# Editing a minibinder against an Actinoplanes DUF4314 domain-containing protein

Target, the DUF4314 domain-containing protein: MSVVRVPYLPGRPIRVGTVLTQEGELYLVRWDDGAEEEIKPGEYELLAPRDSLRFASFVDAEAVRADFEADPLGIVLRVLGENGTPMTRGQIATYLVDLGVERKRFAAKWRKVQTALASTDGVTVSGEATDLAFAWDGELAVEPVAVAEES

Starting binder, 92 residues: SNEEIIRPKLKFIFLKLALYYHQLMAKGDFSSPEGKELISLAISQYKSFLKIYKFIMKKKKKGEVSKELLELVERMKEVMDYFMKEVEERSQ

Predicted complex (target, then binder):
Amino acid sequence: MSVVRVPYLPGRPIRVGTVLTQEGELYLVRWDDGAEEEIKPGEYELLAPRDSLRFASFVDAEAVRADFEADPLGIVLRVLGENGTPMTRGQIATYLVDLGVERKRFAAKWRKVQTALASTDGVTVSGEATDLAFAWDGELAVEPVAVAEES
Amino acid sequence: SNEEIIRPKLKFIFLKLALYYHQLMAKGDFSSPEGKELISLAISQYKSFLKIYKFIMKKKKKGEVSKELLELVERMKEVMDYFMKEVEERSQ
């Protein structure tokens, strides 16, 4: 689990770190600059997996937009996986816009993405024909493997 | 009806707008292509927030919103309104 602290003052960079331990509401964080701090996450801290689109949108928003332009289906699948519940077109659009993708660029890609979603393994389509919802059961993490202790 | 879903979404939107606001103020050049992009992103996040705000206010009239969520969203709106006023004043 990673943490992003948004700058409180203008001109300050974002601060990114890793949660080392958690005790109730208190999190011990190792910042990428090497400092350690015990925090109670508030309005200016976000906890998210480091490999999530949510986290990436704070660290490298241009990369998120570029990845969407290059592989819109792949990015939409990640949105569905991060959300964890079925999403309509409008909900997917809002999620992507919140990540920093322009609404017009999403609209331009949607028809091809919708067609590809319908033929993508692990995608479930539900809801009304005029307001379809999509879910994806893909895993981004490695499946647990029963590993014999070798040490 | 799912405040546990709404709270993280509000926080994410708030942090994105706060990030864009602080980058704009640090840059100081609102007329450059980069400045205009940040302004567009800030406006987009503000609109996303206002949609959720309106939804919460509608549920408040029905007595379906906790005091804690109301206090949170009103505090966020006050701060976001300030950010957007500053952006508008400097983006003439």

The site combined two target loops (V6 to P10, and G42 to Y44), strand residues E45 and L46, and helical surfaces bearing R54, S57, F58 and D98. The binder lay against it mainly through helix 1, with further contacts from helices 2 and 3.

All structures and effects here were computed, by predicting each complex and assessing its interface, and none was measured. Each variant was made from the best design so far, called the reference, and compared with it.

## Variant 1: F12L

Binder F12, in helix 1, rested against target R54, F58 and D98. Versus the reference, F12L was predicted to be the weaker binder and was dropped. The variant could not be placed reliably on the target, so its contacts were unknown. Leucine may have been too small to replace the broad aromatic ring.

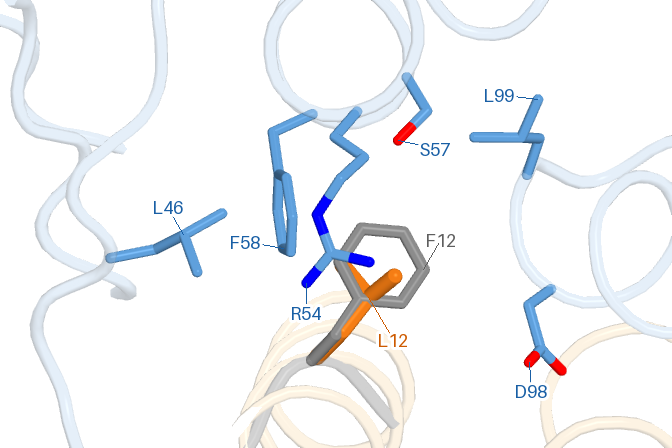
F12L laid onto the earlier design's pose near target R54, F58 and D98, with the old side chain gray, the new one orange and target residues blue. Dashes in these pictures mark polar contacts in a single prediction; the text goes by what most predictions agree on, which may be fewer bonds.

## Variant 2: Y20H

Binder Y20, in helix 1, only grazed target L99 and G100. With Y20H, the modelled grip was about as tight as before, and the reference stayed. Histidine made no consistent contact, and binder L41 lost its contact with target G100. Position 20 apparently contributed little in this design.

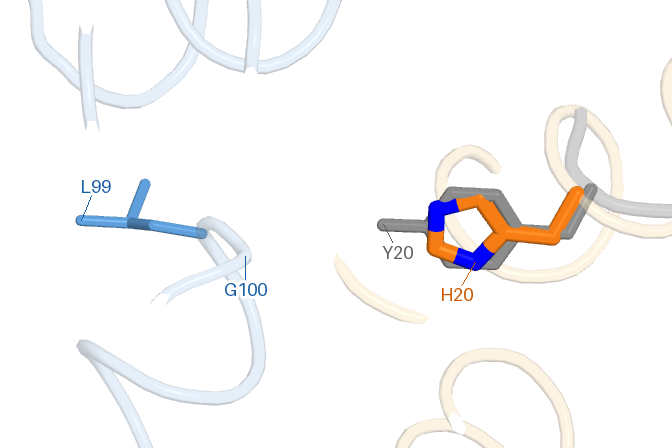
Y20H with target L99 and G100.

## Variant 3: Q45R

Binder Q45, in helix 2, lay against target D98 and hydrogen-bonded to its backbone. Q45R was computed to enhance affinity and became the reference. Arginine kept the packing and formed a salt bridge with D98, while binder S48 gave up its hydrogen bond to that residue. Pairing opposite charges probably helped, as may the easing of a close approach between binder K51 and target R103, both positive.

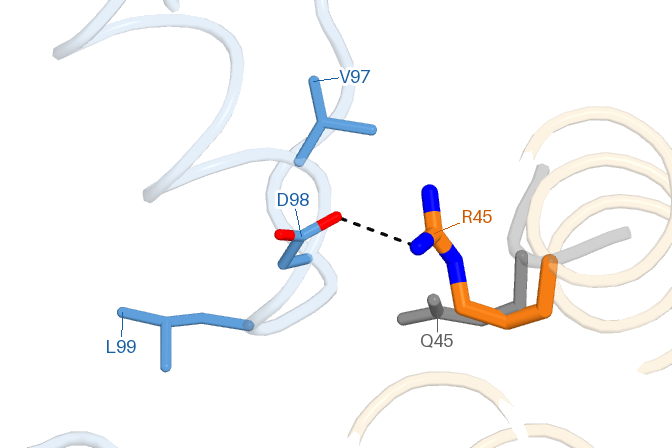
Q45R with target V97, D98 and L99.

## Variant 4: A18L

Binder A18, in helix 1, scarcely reached target V6. A18L was a predicted improvement for binding and was carried forward. Leucine nestled against target V6, Y8 and Y44, likely filling a hydrophobic space that alanine's methyl group had left open.

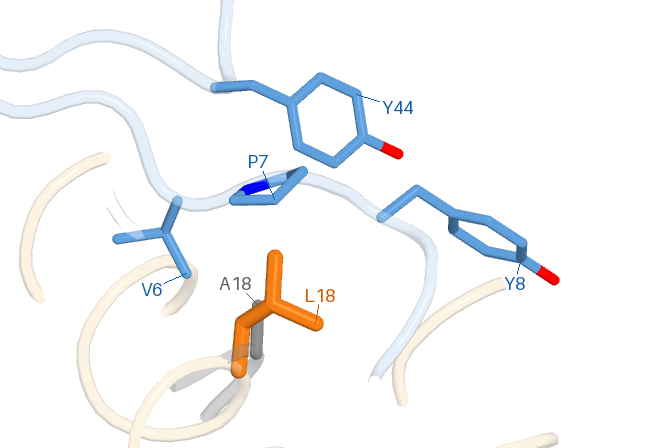
A18L with target V6, Y8 and Y44.

## Variant 5: L19A

Binder L19, in helix 1, leaned on target F58. The computed effect of L19A on binding was unfavorable, so leucine stayed. Alanine still touched F58, and the contacts alone did not explain the loss. The shorter side chain presumably buried less of the ring.

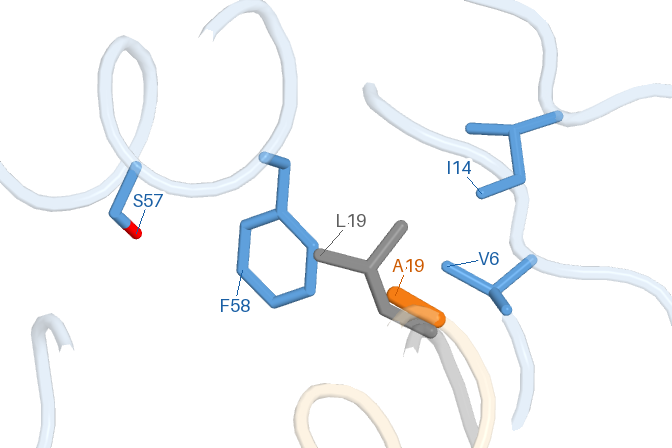
L19A with target V6, I14, S57 and F58.

## Variant 6: L15A

Binder L15, in helix 1, sat among target V6, Y44, L46 and F58. L15A was predicted to bind more weakly than the reference and was set aside. Of those partners, alanine reached only F58, probably leaving a cavity in the hydrophobic center of the interface.

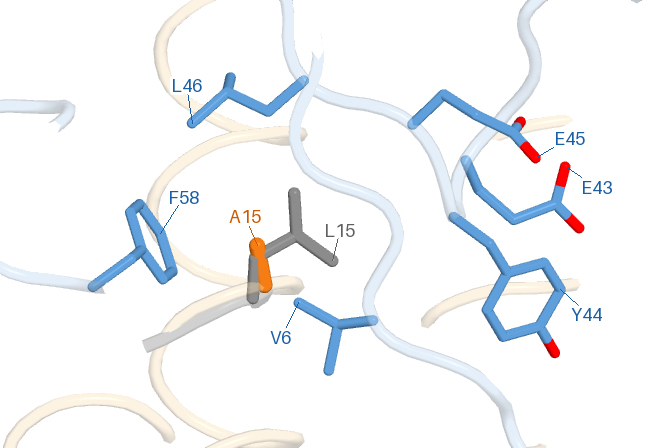
L15A with target V6, Y44, L46 and F58.

## Variant 7: L15Y and L18V

In the reference, binder L15 touched target V6, Y44, L46 and F58, while L18 touched V6, Y8 and Y44. With L15Y and L18V together, the expected grip was far looser, and neither edit was kept. No dependable pose emerged. Tyrosine may have crowded the pocket or buried its hydroxyl, and valine may have reached too little, but the two effects could not be separated.

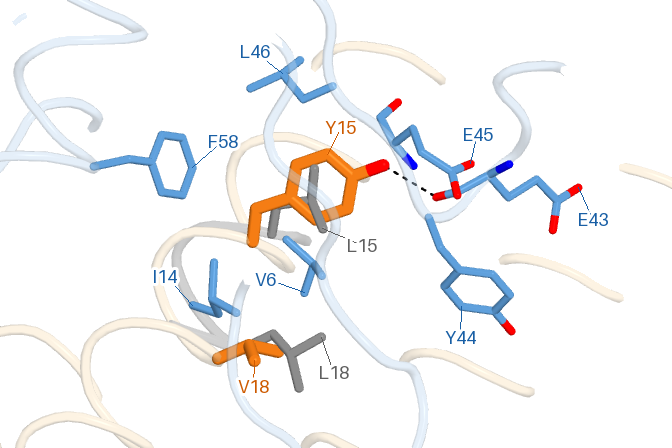
L15Y and L18V with target V6, Y44, L46 and F58.

## Variant 8: L19M and H22L

Binder L19 contacted target F58. Farther along helix 1, H22 lay against target V6, P7 and P10 and hydrogen-bonded to the P7 backbone. Together, L19M and H22L reduced predicted affinity and were discarded.

The binder shifted, with methionine touching target I14 and F58, and leucine touching Y8 and P10. Leucine cannot replace histidine's side-chain hydrogen bond, a plausible cost, although L19M or the shift could also have been responsible.

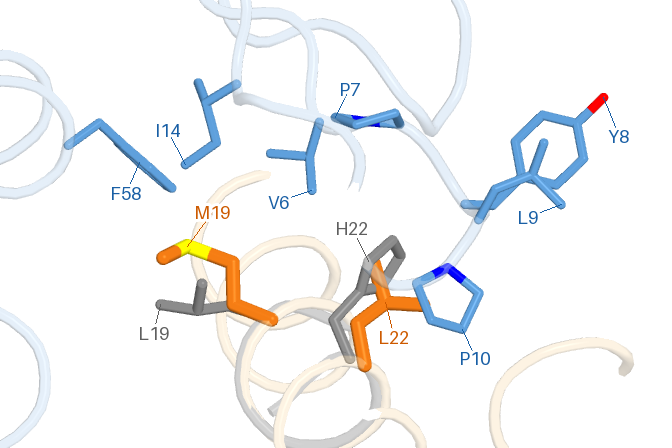
H22L and L19M with target P7, Y8, P10, I14 and F58, the old binder laid onto the new pose.

## Variant 9: K16I

Binder K16, in helix 1, lay on target F58 and hydrogen-bonded to S57 and to the backbones of S57 and L99. K16I was a large predicted setback, and lysine remained. Isoleucine kept the F58 contact but none of those hydrogen bonds. Lysine probably suited this spot because its long chain could cover the ring while its amino group reached nearby oxygens.

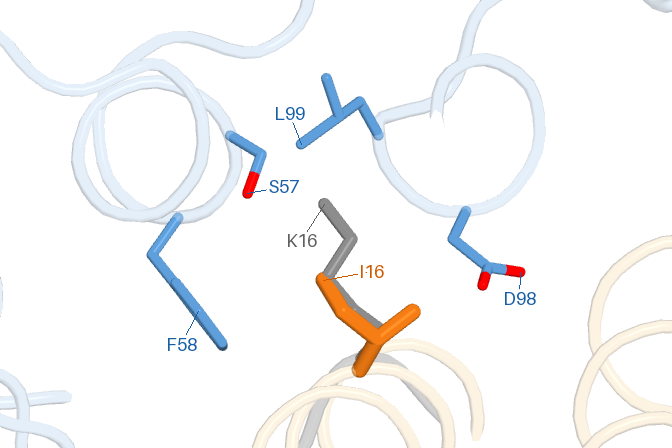
K16I with target S57, F58, D98 and L99.

## Variant 10: K9N and I52D

Binder K9, in helix 1, brushed target T94 and D98, while I52, in helix 2, had no lasting target contact. The computed effect of K9N with I52D was favorable, and both entered the reference.

Asparagine hydrogen-bonded to target R54, while D52 stayed out of contact. The pose shifted, and binder K16 gained packing and a backbone hydrogen bond with target D98. A neutral partner may have suited the positive R54 better than lysine did, but neither edit was tested alone.

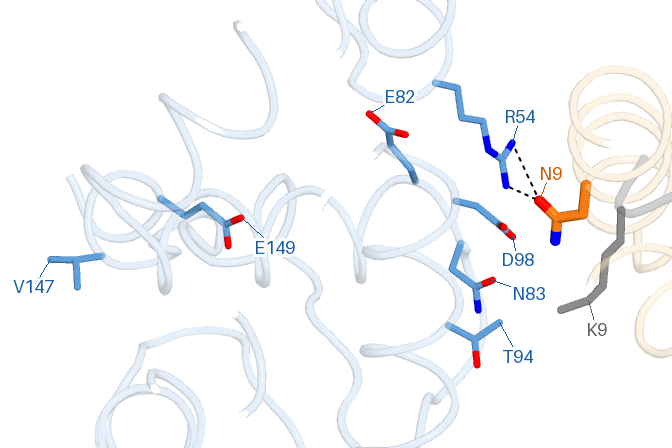
K9N with target R54, N83, T94 and D98.

## Variant 11: N9D

Binder N9 was hydrogen-bonded to target R54. Versus the reference, N9D was predicted to be the weaker binder and was not retained. Aspartate formed a salt bridge with R54, but binder K16 lost its contacts with target D98. The new ion pair may not have repaid that loss or the cost of stripping water from a charged group.

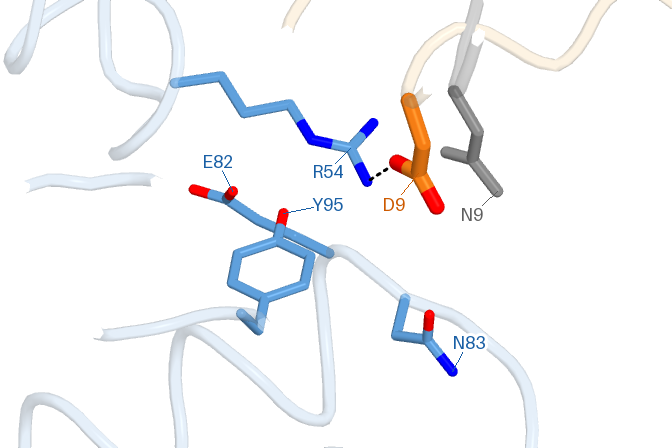
N9D with target R54, E82, N83 and Y95.

## Variant 12: N9D and R45S

Binder N9 hydrogen-bonded to target R54, and R45 supplied packing and a salt bridge to target D98. With N9D and R45S, the modelled grip was far looser, and the reference stood. D9 again paired with R54 and K16 again lost D98, but now serine also failed to reach the target. Since N9D alone had cost less on the same reference, losing arginine probably accounted for the extra drop.

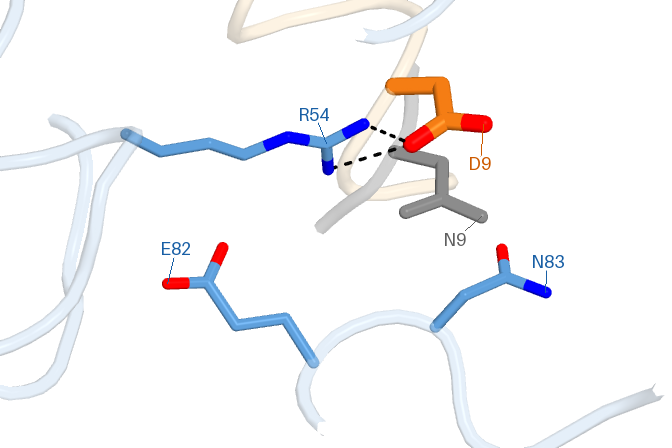
N9D with target R54, E82 and N83.

## Variant 13: A42M

Binder A42, in helix 2, had no regular contact with the target. A42M was computed to enhance affinity and became the reference. Methionine did not engage the target either, although binder L18 regained contact with target Y8, and H22 with P7. Any benefit was presumably indirect, perhaps through packing within the binder that adjusted helix 1.

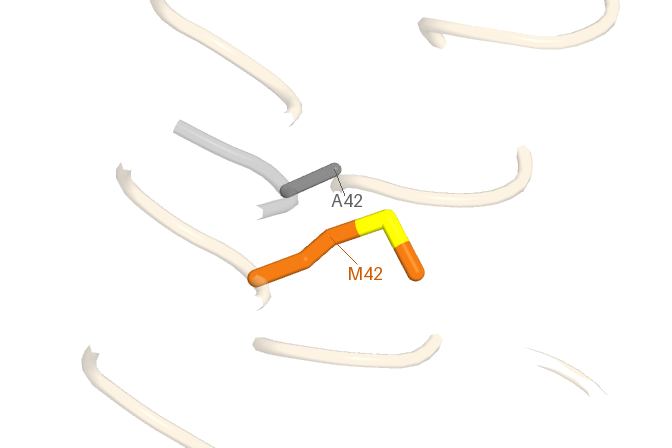
A42M, with no target residue close enough to be drawn.

## Variant 14: L15F and F83D

Binder L15 occupied the pocket of target V6, Y44, L46 and F58, and F83, in helix 3, rested on target Y8. L15F with F83D was a large setback for predicted binding, and both were dropped.

F15 kept leucine's partners and added target V4 and E45, but D83 hardly met Y8, and binder K16 lost a hydrogen bond to S57 and its packing on F58. Crowding at position 15, loss of the aromatic contact at 83, or both could have been responsible.

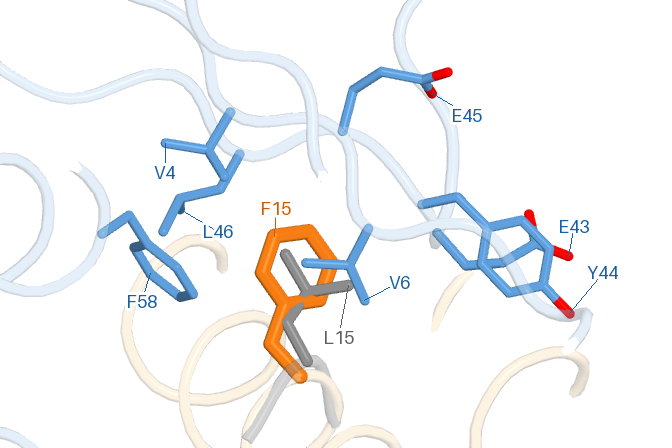
L15F with target V4, V6, Y44, E45, L46 and F58.

## Variant 15: N9D

In the reference carrying M42, binder N9 hydrogen-bonded to both target R54 and the N83 backbone. Here the computed effect of N9D was strongly unfavorable, so asparagine stayed. Aspartate formed the R54 salt bridge but lost the N83 bond, and packing was lost between binder F12, K16 and L18 and target Y95, D98 and Y8, respectively. Asparagine can both donate and accept hydrogen bonds, whereas aspartate's side chain only accepts, which may explain the larger penalty here.

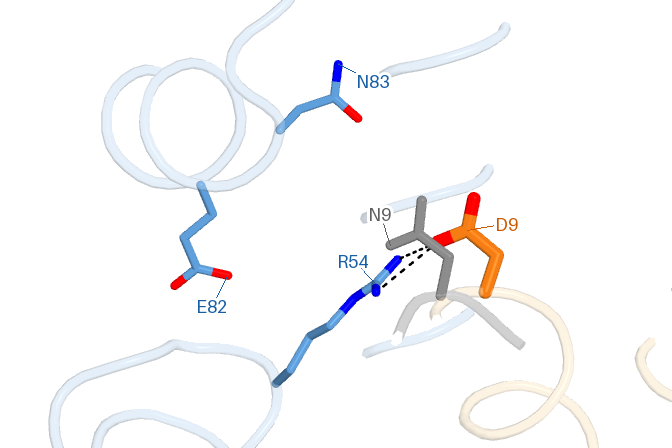
N9D with target R54, E82 and N83.

## The best design

Variant 13 was best overall, carrying K9N, A18L, A42M, Q45R and I52D. It was predicted to bind far better than the starting design, with a confidently modelled interface.

Final binder: SNEEIIRPNLKFIFLKLLLYYHQLMAKGDFSSPEGKELISLMISRYKSFLKDYKFIMKKKKKGEVSKELLELVERMKEVMDYFMKEVEERSQ

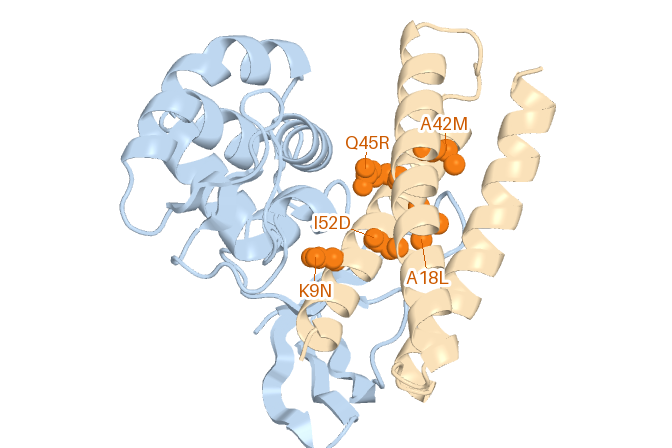
The whole final complex, with the target pale blue, the binder pale orange and side chains that differ from the start as orange spheres.

## What this target wants from a binder

The predictions favored a hydrophobic face on binder helix 1: an aromatic ring at 12 against target R54 and F58, and leucines at 15, 18 and 19 covering target V6, Y8, Y44, L46 and F58. Around it, they favored lysine at 16 for target S57 and D98, arginine at 45 for D98, and neutral asparagine at 9 for R54 and the N83 backbone. Methionine at 42 seemed to help indirectly.

With less certainty, because they changed only in paired edits, binder H22 and F83 appeared worth keeping against the target's V6 to P10 loop. D52 was retained without any separate evidence of benefit.

The predictions disfavored shrinking the hydrophobic side chains at 12, 15, 18 or 19, removing the positive charge at 16 or 45, and placing aspartate at 9, despite its salt bridge. Both variants with an aromatic residue at 15 fared poorly, though each carried a second edit, leaving leucine the best-supported choice there.